Client: The target is a HIT domain-containing protein from Tardiphaga.

Target sequence: MAAPSWSLHEQLQQDTIDIGDLPLSRALVVKDAHYPWLMLVPRRADTTEIIDLDEVAQGQLMTEINRVGRALKEITKCDKLNVAALGNMVPQLHVHIIARRKTDAAWPRPIWGVMPPLAHDAAEVQRFISELRRKIWLG

Starting nanobody, numbered sequentially: EVQLVESGGGLVQAGESLRLSCAASGSILNAFRLGWYRQPPGKQREGVAAILNNGELIYAESVKGRFAISKANAKNTVYLQMNSLRPEDTAVYYCKVTIGLQDYWGQGTQVTVSS

Consultant: Structures and binding changes alike are computed, not measured in the lab.

Client: What does E56D do in the nanobody's CDR2?

Consultant: E56 forms a salt bridge with target R133. The replacement is predicted to be harmless, ranking about level. The shorter aspartate keeps the bridge, so either acid seems to serve. The starting sequence remains the working design.

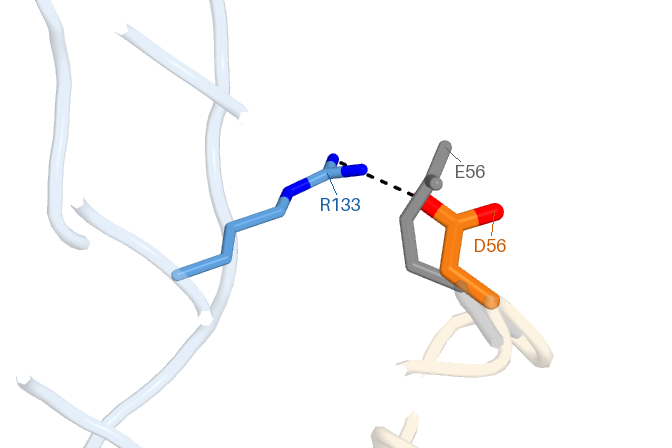
E56D beside target R133, with the old side chain gray, the new one orange and target residues blue. In every panel, a dashed line is a polar contact in that particular model; a bond that most other predictions lack is treated as absent in the text.

Client: What about L52I, E56R, I58W and Y59F together?

Consultant: In CDR2, L52 rests on target W137, E56 pairs with R133, and I58 lies against R133, R134, W137 and L138. Y59 grazes the last-named leucine and R134. This variant ranks far worse, with no reliable binding position. Charge repulsion at 56 or crowding at 58 could be responsible.

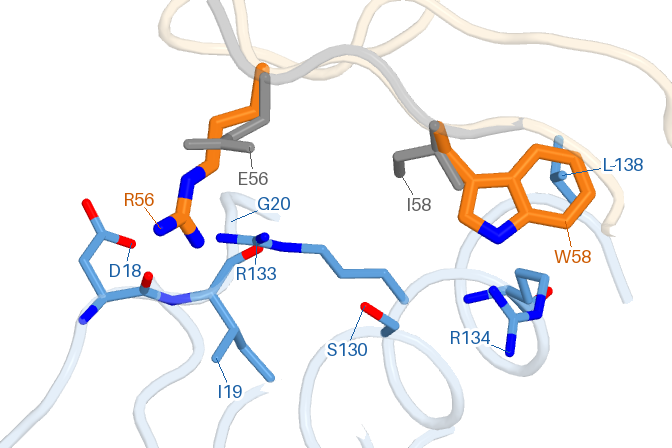
I58W and E56R, overlaid on the earlier pose, near target R133, R134 and L138.

Client: And N53A with E56N?

Consultant: N53 hydrogen-bonds to target D21, while E56 holds its salt bridge. The pair is predicted to be very harmful. Alanine makes no lasting contact and asparagine only brushes target R133, so losing both polar links probably explains it.

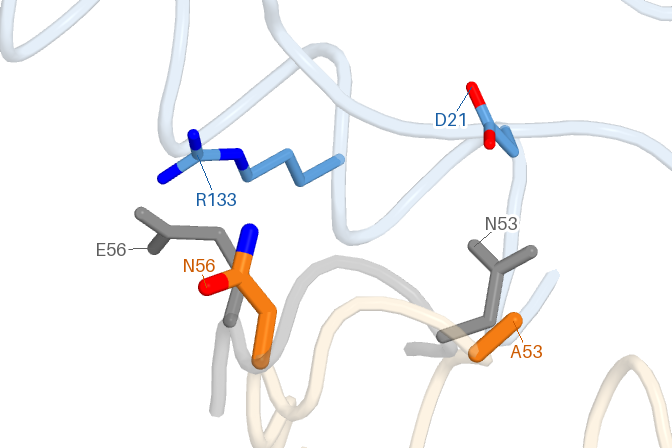
E56N and N53A with target R133 and D21.

Client: How do N54H and Y59W fare?

Consultant: Both old residues sit at the fringe, N54 by target D18, I19 and G20, and Y59 by R134 and L138. The variant ranks worse. Histidine gains hydrogen bonds to target D21 and R26, and tryptophan stays peripheral, so the contacts don't explain the decline.

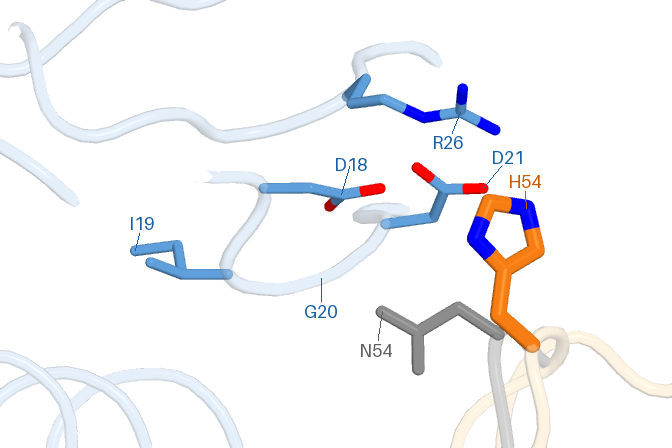
N54H near target D18, D21 and R26.

Client: What about N54Y alone?

Consultant: Again the outgoing asparagine only skims target D18 through G20. Tyrosine is predicted to be very harmful, and the nanobody has no dependable placement. A rigid aromatic ring may fit this polar patch poorly.

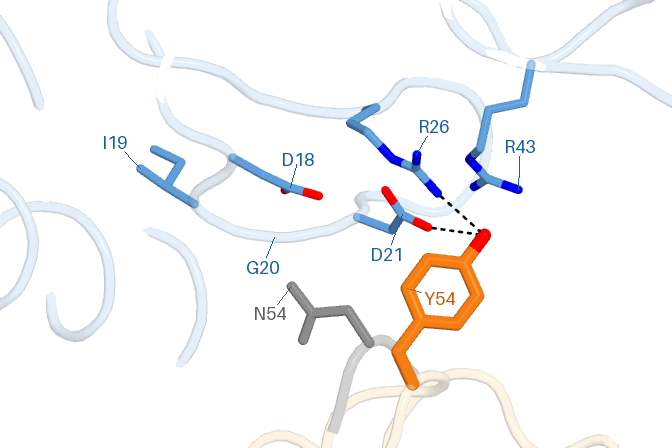
N54Y near target D18, D21, R26 and R43.

Client: And L52V with L101T?

Consultant: L52 touches target W137, and L101 in CDR3 rests against target P23 and Q60. Together the replacements rank worse. Valine still reaches W137, but threonine loses P23 and scarcely meets Q60, and the nanobody's N53 loses its hydrogen bond to target D21. Position 101 may need more nonpolar surface.

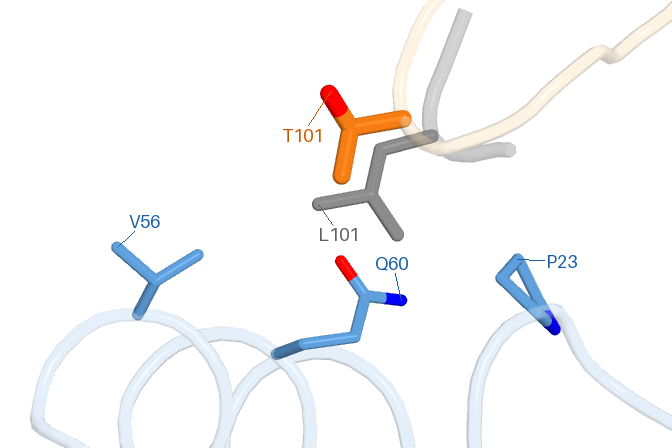
L101T with target P23, V56 and Q60.

Client: What happens with F32Y and L101F?

Consultant: F32 in CDR1 contacts target P23 and R43, and L101 meets P23 and Q60. This variant ranks better and becomes the working design. Tyrosine trades target R43 for L22, while phenylalanine adds L24 and V56. Fuller coverage of that nonpolar patch plausibly helps, though both replacements arrive together.

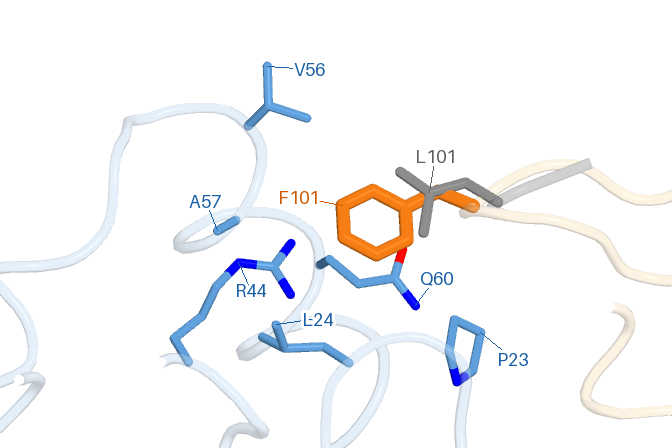
L101F among target P23, L24, V56 and Q60.

Client: What about T98L in CDR3?

Consultant: T98 only just reaches target P23. Leucine is predicted to be harmful. It settles against P23, but the nanobody's R33 loses its hydrogen bond to target W137's backbone, and I58 loses contact with W137. The local gain seems to disturb neighboring contacts.

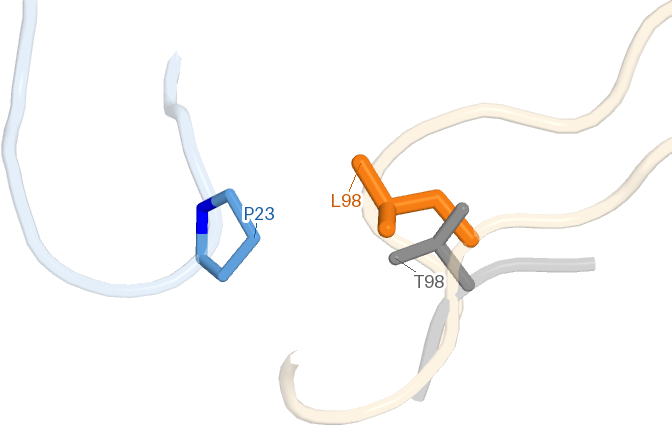
T98L beside target P23.

Client: And L52R?

Consultant: L52 leans on target W137. Arginine is predicted to be helpful and joins the working design. It keeps W137 and hydrogen-bonds to target I19's backbone, while the nanobody's R33 gains a bond to target I136's backbone. These bonds may outweigh the nearby positive charge of target R133 and some lost contacts at nanobody N53 and E56.

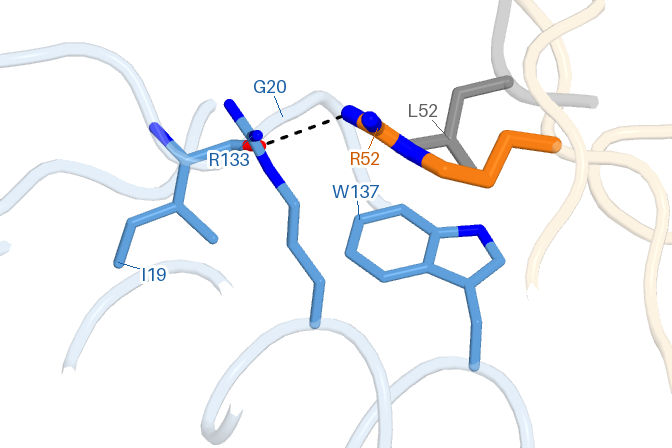
L52R with target I19, R133 and W137.

Client: How does T98L fare with R52 present?

Consultant: Threonine still has only marginal contact with target P23. The variant ranks far worse. Leucine again meets P23, and the nanobody's R33 loses its bonds to the backbone of target I136 and W137. L98 and R33 may be incompatible.

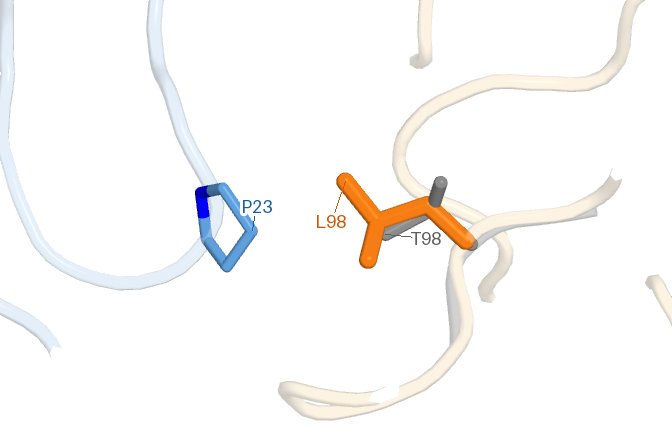
T98L next to target P23.

Client: What does N53H do?

Consultant: N53 now hydrogen-bonds to target D21's backbone. The replacement is predicted to be harmless, with little change, and the working design keeps asparagine. Histidine rests against D21, perhaps compensating for the lost bond.

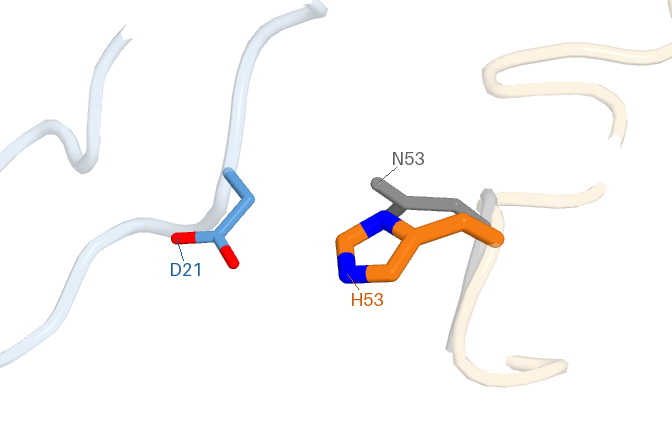
N53H beside target D21.

Client: And R33I in CDR1?

Consultant: R33 lies on target W137 and hydrogen-bonds to the backbone of I136, W137 and G139, though close to the target's positive R67. Isoleucine ranks worse. It keeps the W137 contact but gives up those bonds, and nothing in this variant seems to make up for them.

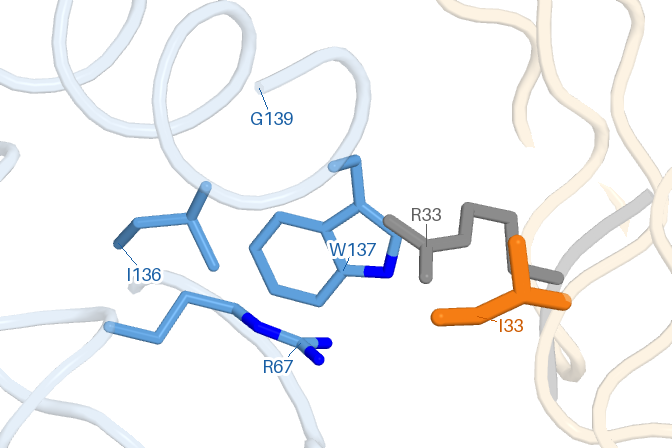
R33I with target R67, I136, W137 and G139.

Client: What about Y32I, R52Y, I58W and F101Y?

Consultant: Y32 covers target L22 and P23, R52 meets I19 and W137, I58 sits against the R133 to L138 helix, and F101 covers P23, L24, V56 and Q60. The combination is predicted to be very harmful, leaving no trustworthy arrangement of the complex. Both variants with I58W end this way, but neither isolates it.

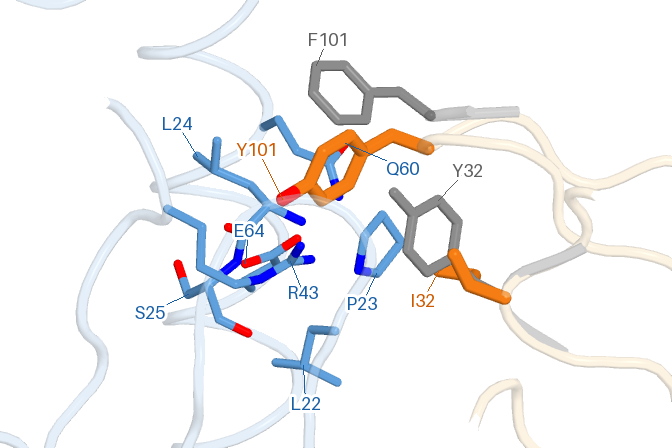
F101Y and Y32I, overlaid on the earlier pose, near target L22, P23, L24 and Q60.

Client: And F101L alone?

Consultant: Phenylalanine spans target P23, L24, V56 and Q60. Returning to leucine ranks far worse. Only the Q60 contact survives, which supports the idea that the broad ring matters on this nonpolar patch.

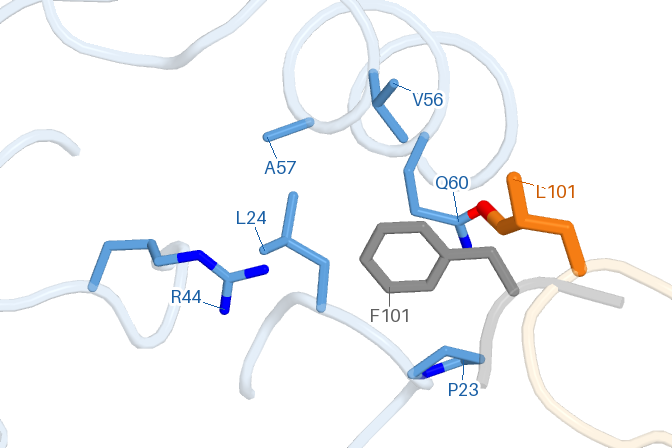
F101L with target P23, L24, V56 and Q60.

Client: What about R33L, R52L, N54R and T98L together?

Consultant: R33 and R52 both touch target W137 and bond to the target's backbone, each near a like charge. N54 has no stable contact, and T98 grazes target P23. The variant ranks better and becomes the working design.

L33 and L52 both rest on target W137, L98 meets P23, and R54 forms salt bridges with D18 and D21, despite nearby R26. The nanobody's N53 also regains close contact with D21. The bridges and reduced repulsion may repay the lost backbone bonds, and L98 may be tolerated because R33 is gone. No single replacement can take the credit.

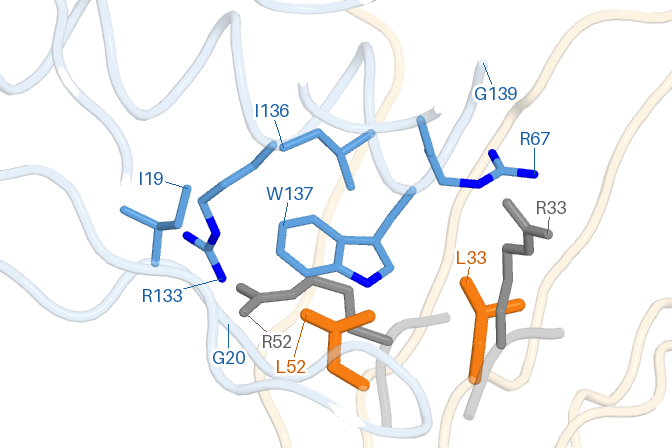
R52L and R33L with target I19, R67, R133 and W137.

Client: Which design is best overall?

Consultant: This last one, which ranks far better than the start and has a confidently predicted interface. It carries F32Y, R33L, N54R, T98L and L101F.

Final sequence: EVQLVESGGGLVQAGESLRLSCAASGSILNAYLLGWYRQPPGKQREGVAAILNRGELIYAESVKGRFAISKANAKNTVYLQMNSLRPEDTAVYYCKVLIGFQDYWGQGTQVTVSS

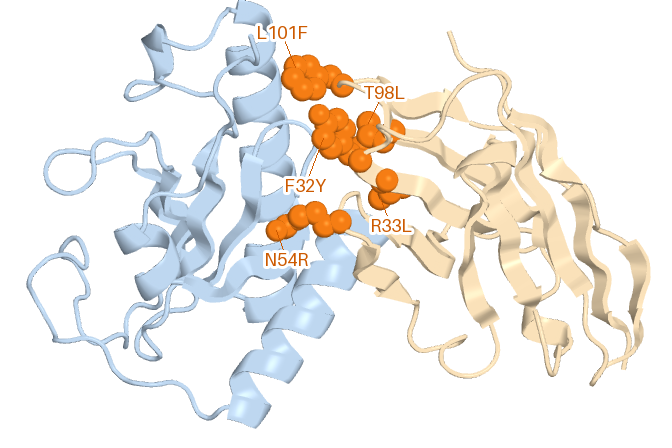
The final complex, with the target pale blue, the nanobody pale orange and side chains that differ from the start as orange spheres.

Client: What does this target want from a binder?

Consultant: The predictions favor nonpolar cover on two patches. Around target P23, the nanobody uses Y32, L98 and F101, with the clearest evidence for phenylalanine at 101. Around target W137 and L138, it uses L33, L52 and I58, while framework Y37 and G47 hydrogen-bond to the target's backbone. Arginine also suits 33 and 52 in earlier designs.

Complementary polar groups complete the favored interface: asparagine or histidine at 53 by target D21, arginine at 54 by D18 and D21, an acid at 56 by R133, and framework E61 paired with R134.

The predictions argue against smaller side chains at 101, tyrosine at 54, isoleucine at 33, and leucine at 98 while R33 remains. Tryptophan at 58 and removing the acid at 56 are suspect too, though they appear only alongside other replacements.